The binder, a nanobody, covered a surface of the DUF2969 domain-containing protein from Vagococcus made of two parts: an extended stretch near the N-terminus and one face of a helix near the C-terminus.

Target sequence: MMRKNKPVEVEIKETETIKDGKTIVCHQLFIGKKMIGEVLEVDSSKYEIKSEESFVGIAKTMDQGYEEVLRNWNLHN

Starting nanobody: QVQLQESGGGLVQAGGSLRLSCAASGNTSLAFRIGWYRQAPGKEREFVAAISRDGSADYADSVKGRFTISRDNAKNTVYLQMNSLKPEDTAVYYCASVYFNYWGQGTQVTVSS

The two are predicted to dock like this:
């Protein structure tokens, strides 16, 4: 009965925000009503990663960004 | 949106080996971490092994040293190599998407003494 490996149901919601005068896509990851992190698509090869609103890194692809949010969450929950 | 299909189960004598496969289709970008779980009759489903896209893996203590999880990202397939099988490994084995709660249908593994 290992808590780290029990399946969960993450929901991803897309929204838009303004950064440096540009509209960029923000992908928010939720478990239930709690946002566990987000990935900001700064450009096609630069994705800023936030875990619970704190910057944690940059990824080259959207999928890598999602995985980093999930890895970070899994390590602390 | 992710379909998972197990294969490779069967009947094997104790000490034998089997290799299970879990093929993912549909929105495979959601297959970041795939796990194997097993359930014997009358018991709770229990964790066996899981692997992330980068190859990092975790194992239940009861299978460490005997089972190896691996994945081929180009084929969207996760494998469970089961060696030195014991009767207590008898169960229905399921693969699942750890983060998105999608499950396969299960494959029966029966280890005879």

Numbering runs sequentially along each chain, not by an antibody scheme. All structures and binding effects here were computed, not measured, and may be mistaken.

At the start, binder residues 98 to 101 in CDR3 formed backbone hydrogen bonds with target V8 and V10. Binder R33, Y37, F47 and W103 gathered around target N5 and P7, while binder F32, R53 and Y99 met the helix. Each step modified the best design so far, called the reference, and was compared with it.

## Step 1: A31L

Leucine replaced binder A31, a CDR1 residue with no persistent target contact. The variant outperformed the starting design in silico and became the reference. L31 made no lasting contact either, but binder Y99 now rested against target N74, so the effect may have been indirect.

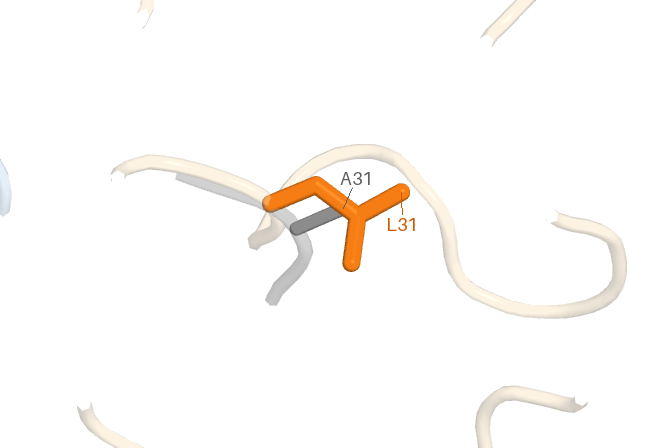
A31L, with the old side chain gray and the new one orange; target residues, blue in other close-ups, are too distant to be drawn. Only one of the repeated predictions is pictured each time, with dashes for its possible hydrogen bonds; a bond that most other predictions lack is treated as absent in the text.

## Step 2: L30Y

Binder L30 in CDR1, which lay against target Y66, became tyrosine. The replacement was predicted to be neutral and was not kept. Y30 lost that contact while binder R53 gained one with target E67, and the two changes may have offset each other.

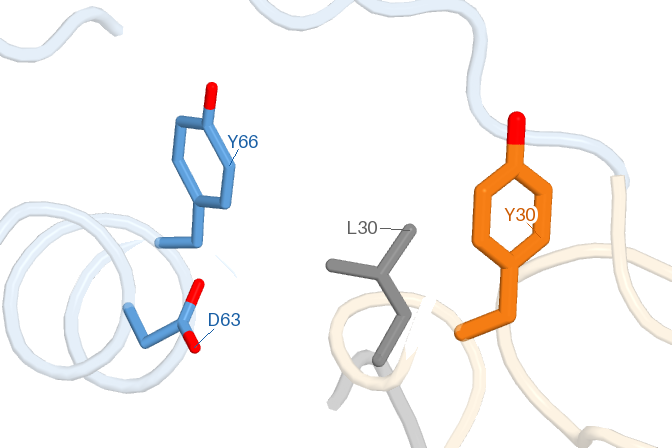
L30Y beside target D63 and Y66.

## Step 3: A57T and Y99F

Threonine replaced binder A57 in CDR2, which had no stable target partner, and phenylalanine replaced Y99, which bonded to the backbone of target V10 and touched target L70 and N74. The modelled interface deteriorated sharply, and both were discarded. No reliable pose emerged. Loss of the tyrosine hydroxyl was a plausible cause, but this step could not separate the replacements.

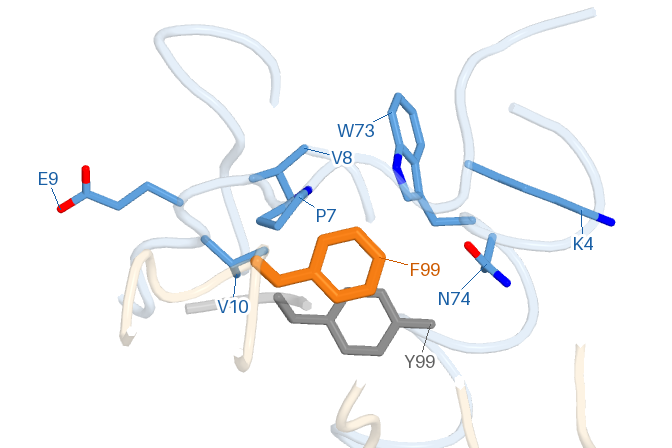
Y99F, laid onto the earlier pose, with target V8, V10, W73 and N74 among the residues drawn.

## Step 4: R33Y and N101H

Binder R33 in CDR1, hydrogen-bonded to target N5, became tyrosine. Binder N101, which paired with the backbone of target V8 and touched target E9, became histidine. The variant greatly underperformed in silico and was dropped. It could not be placed on the target with confidence; either new ring might have disturbed the fit along the N-terminal stretch.

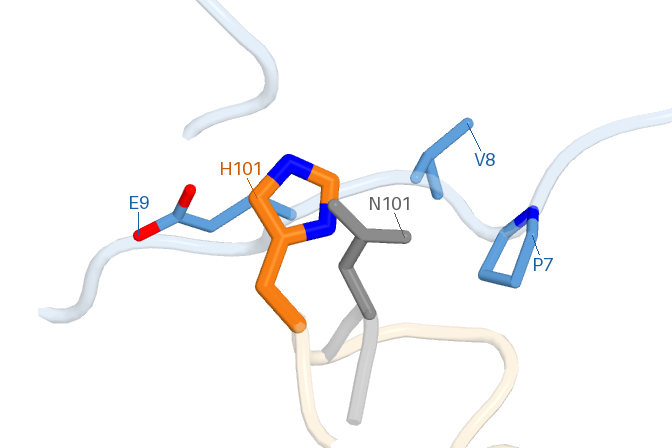
N101H near target P7, V8 and E9.

## Step 5: D54H

Histidine replaced binder D54, a CDR2 residue without a regular target contact. This was predicted to be deleterious, so aspartate stayed. H54 nevertheless formed a hydrogen bond to target E67, and binder R53 packed against the same residue. These added contacts did not explain the result.

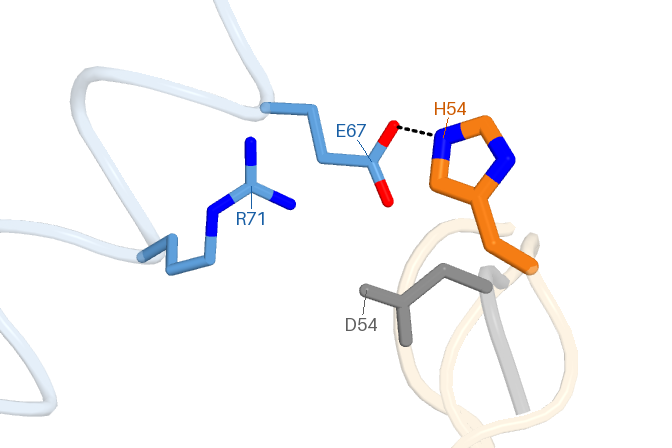
D54H with target E67 and R71.

## Step 6: L31I

Binder L31, which did not consistently touch the target, was exchanged for its isomer isoleucine. The variant underperformed in silico, and leucine was retained. I31 also lacked a target partner. Isoleucine branches closer to the backbone than leucine, which may have suited the loop less well.

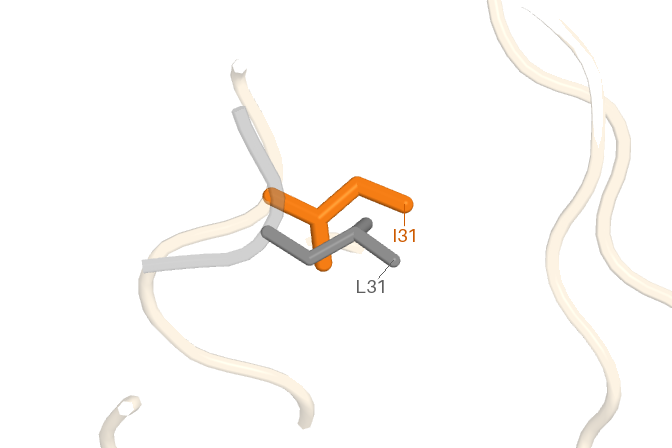
L31I, with no target residue near enough to show.

## Step 7: S29I

Binder S29 in CDR1, which only grazed target D63, became isoleucine. The modelled interface improved, and this variant became the reference. The pose shifted, yet I29 made no persistent contact, and three interactions disappeared: binder L30 with target Y66, binder R33 with target N5, and binder F100 with target I12. The contacts left the gain unexplained.

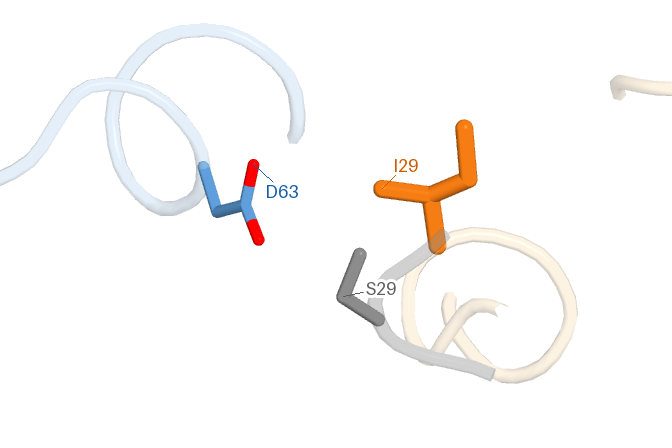
S29I near target D63.

## Step 8: D58E

Binder D58 in CDR2, with no lasting target contact, was lengthened to glutamate. The variant roughly matched the reference in silico and was not adopted. E58 found no partner either, and keeping the same charge outside the interface probably changed little.

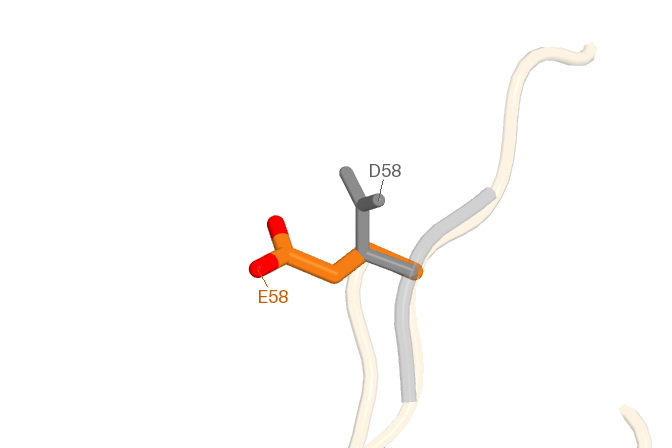
D58E, with the old binder laid onto the new pose and no target residue in range.

## Step 9: R33Y and N101L

Tyrosine replaced binder R33 and leucine replaced binder N101; in the current reference, neither old residue held a stable target contact. The pair was predicted to be strongly deleterious and was rejected. No dependable pose was found, leaving it unclear which replacement was responsible.

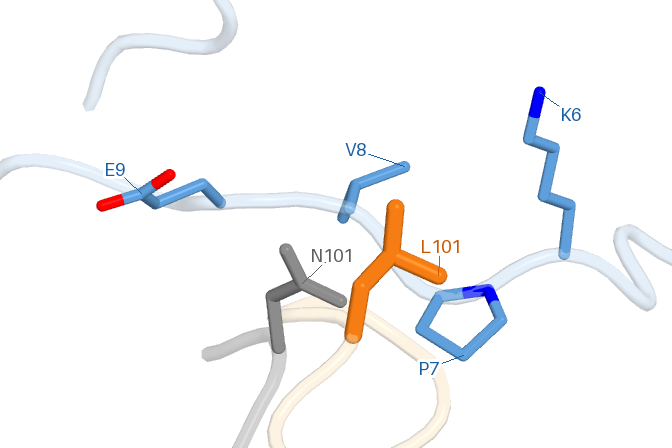
N101L, laid onto the earlier pose, beside target K6, P7, V8 and E9.

## Step 10: F32A and A96W

Binder F32 in CDR1, whose ring lay across target D63, Y66, E67 and L70, was cut back to alanine. Binder A96 in CDR3, which had no regular target partner, became tryptophan. The modelled interface deteriorated greatly, and the reference stood. In a shifted pose, A32 merely brushed target E67 and L70, and W96 made no lasting contact. Lost packing on the helix probably contributed, although the bulky tryptophan may have too.

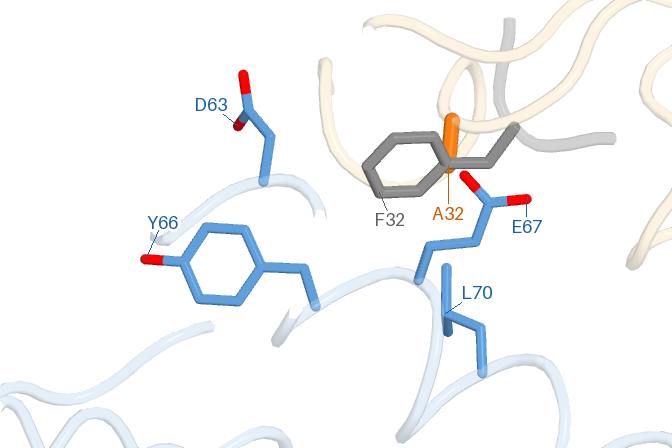
F32A against target D63, Y66, E67 and L70.

## Step 11: A50V

Valine replaced binder A50, a CDR2 residue with no persistent target contact. The variant underperformed by a wide margin in silico and was set aside. V50 gained no contact, but the pose moved. The larger side chain may have displaced its neighbours, though the contacts gave no direct explanation.

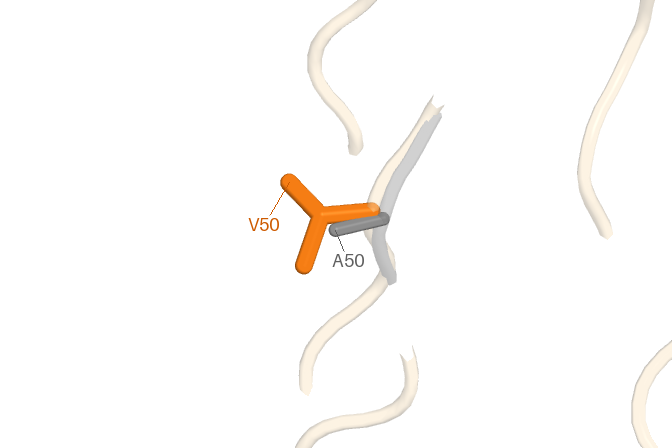
A50V, with the old binder laid onto the new pose and no target residue close enough to draw.

## Step 12: F32V

Binder F32, still spanning target D63, Y66, E67 and L70, became valine. The replacement was predicted to be deleterious and was not kept. The pose shifted and binder R33 regained its hydrogen bond to target N5, but V32 reached only target E67. As with alanine, a smaller side chain apparently could not cover the helix face.

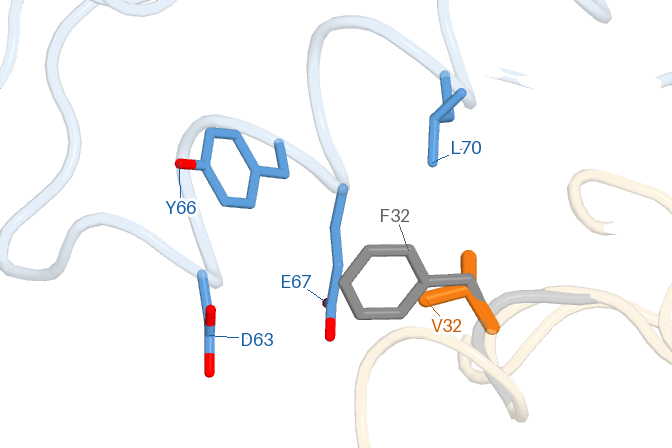
F32V with target D63, Y66, E67 and L70.

## Step 13: A50V and N101G

Binder A50 became valine and binder N101 became glycine; neither had a stable target contact in the reference. The variant outperformed the reference in silico, and both replacements were carried forward. In a shifted pose, G101 formed a backbone hydrogen bond with target V8, V50 lightly touched target N5, and binder I29 settled against target D63.

Since A50V alone had been strongly deleterious in the same background, N101G evidently made the difference. Glycine allows backbone angles that other residues disfavor, and may have let CDR3 pair more easily with the target. It was not tried alone, so whether valine helped in its presence remained unknown.

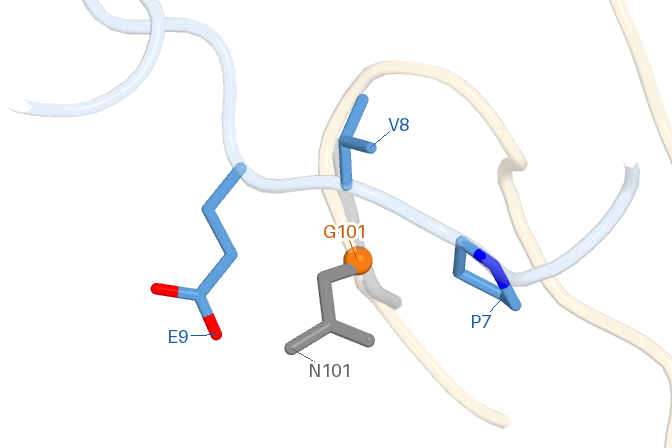
N101G alongside target P7, V8 and E9.

## Step 14: R33Y

Binder R33, again hydrogen-bonded to target N5 in this reference, was changed to tyrosine on its own. The modelled interface deteriorated severely, so arginine stayed. The variant had no trustworthy pose. A rigid, uncharged ring presumably could not substitute for the long, charged arginine, and this replacement may have been enough to account for steps 4 and 9.

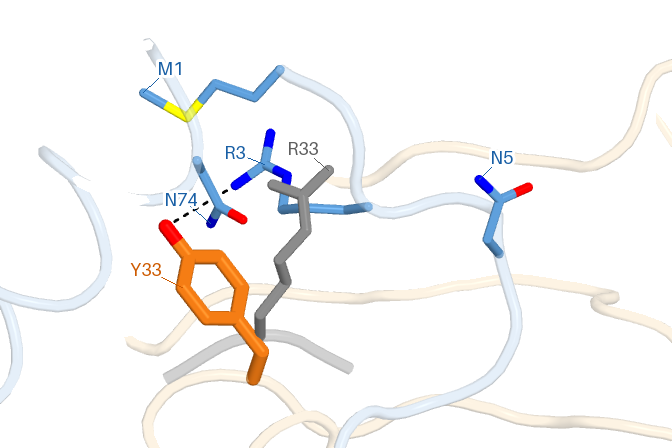
R33Y with target M1, R3, N5 and N74.

## Step 15: Y99F

Phenylalanine replaced binder Y99, which now hydrogen-bonded to the backbones of target V10 and L70 and lay against target L70, W73 and N74. This was predicted to be highly deleterious and was discarded. F99 kept the backbone bond to target V10 and packed against target V8, V10, L70 and W73, but lost the bond to L70 and the contact with N74. Binder I29 and F32 also parted from target D63, and F32 from target Y66. The hydroxyl, the only group removed, probably anchored the binder on the helix.

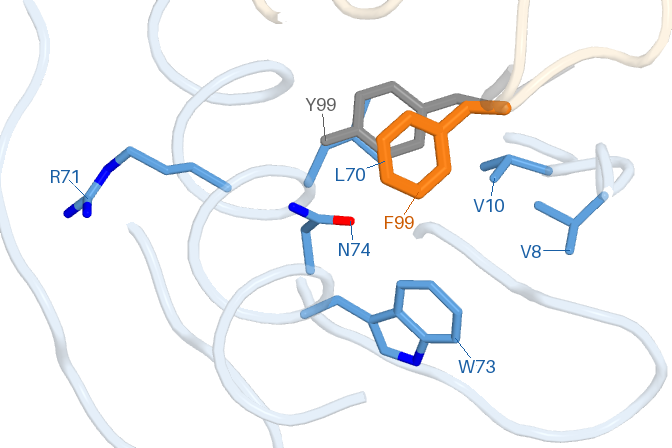
Y99F among target V8, V10, L70, R71, W73 and N74.

## Step 16: Y99I

Binder Y99, bridging target V10 and the helix around target L70, became isoleucine. In silico the variant underperformed heavily, and tyrosine was retained. No pose could be assigned with confidence. Isoleucine lacks both ring and hydroxyl, which again suggested that hydrophobicity alone was insufficient here.

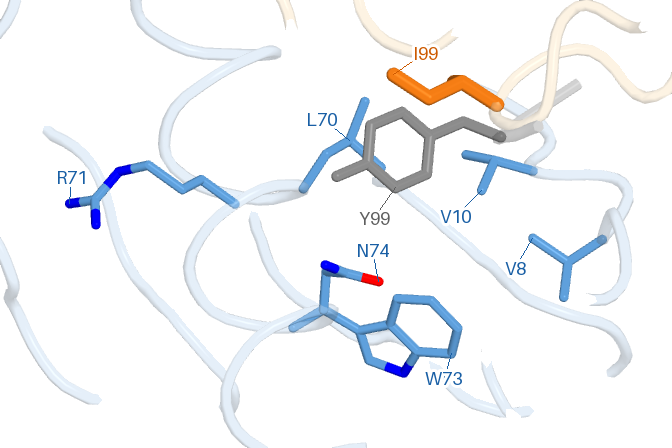
Y99I, laid onto the earlier pose, with target V8, V10, L70, R71, W73 and N74.

## Step 17: R33K

Lysine replaced binder R33, the hydrogen-bond partner of target N5. The modelled interface deteriorated sharply, and the reference was unchanged. K33 only skimmed target N5 and N74. Because the positive charge was preserved, the position seemed to need the reach and hydrogen-bonding geometry of arginine's guanidinium group, which tyrosine also lacked.

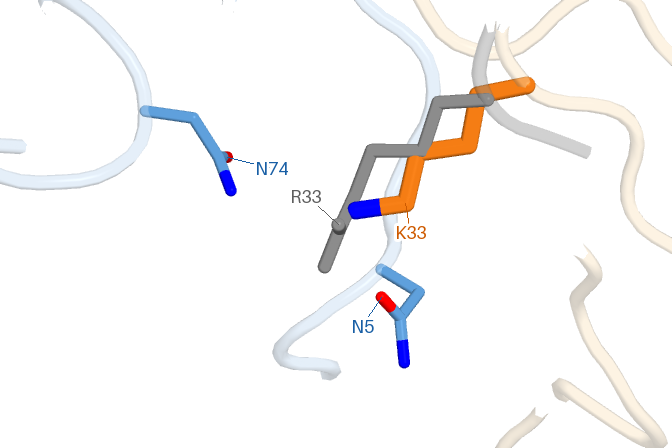
R33K near target N5 and N74.

## The final design

The best design came from step 13 and carried S29I, A31L, A50V and N101G. It far outperformed the starting nanobody in silico, although its interface was predicted with only moderate confidence.

Final sequence: QVQLQESGGGLVQAGGSLRLSCAASGNTILLFRIGWYRQAPGKEREFVAVISRDGSADYADSVKGRFTISRDNAKNTVYLQMNSLKPEDTAVYYCASVYFGYWGQGTQVTVSS

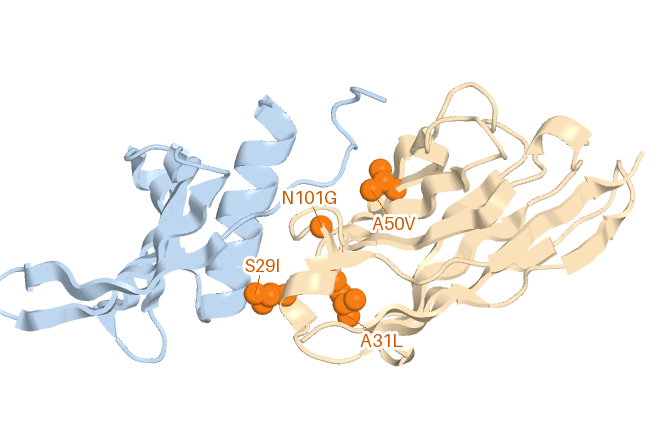
The final complex, with the target pale blue, the binder pale orange and side chains that differ from the start as orange spheres.

Along the target's N-terminal stretch, the predictions favored backbone pairing of binder residues 98 to 101 with target V8 and V10, with glycine at 101 when valine occupied 50. They favored arginine at binder position 33 for target N5. Binder Y37, F47 and W103 supported this region but were never varied.

On the helix, they favored tyrosine at binder position 99, with its hydroxyl reaching the backbone of target L70, and a broad aromatic ring at 32 across target D63, Y66, E67 and L70. Binder R53, also unvaried, added a salt bridge to target E67. In CDR1, leucine was preferred at 31 and isoleucine at 29, which finally rested on target D63 and Y66. The predictions argued against shrinking binder F32, removing the hydroxyl of Y99, exchanging R33 even for lysine, placing histidine at 54 or isoleucine at 31, and introducing A50V alone.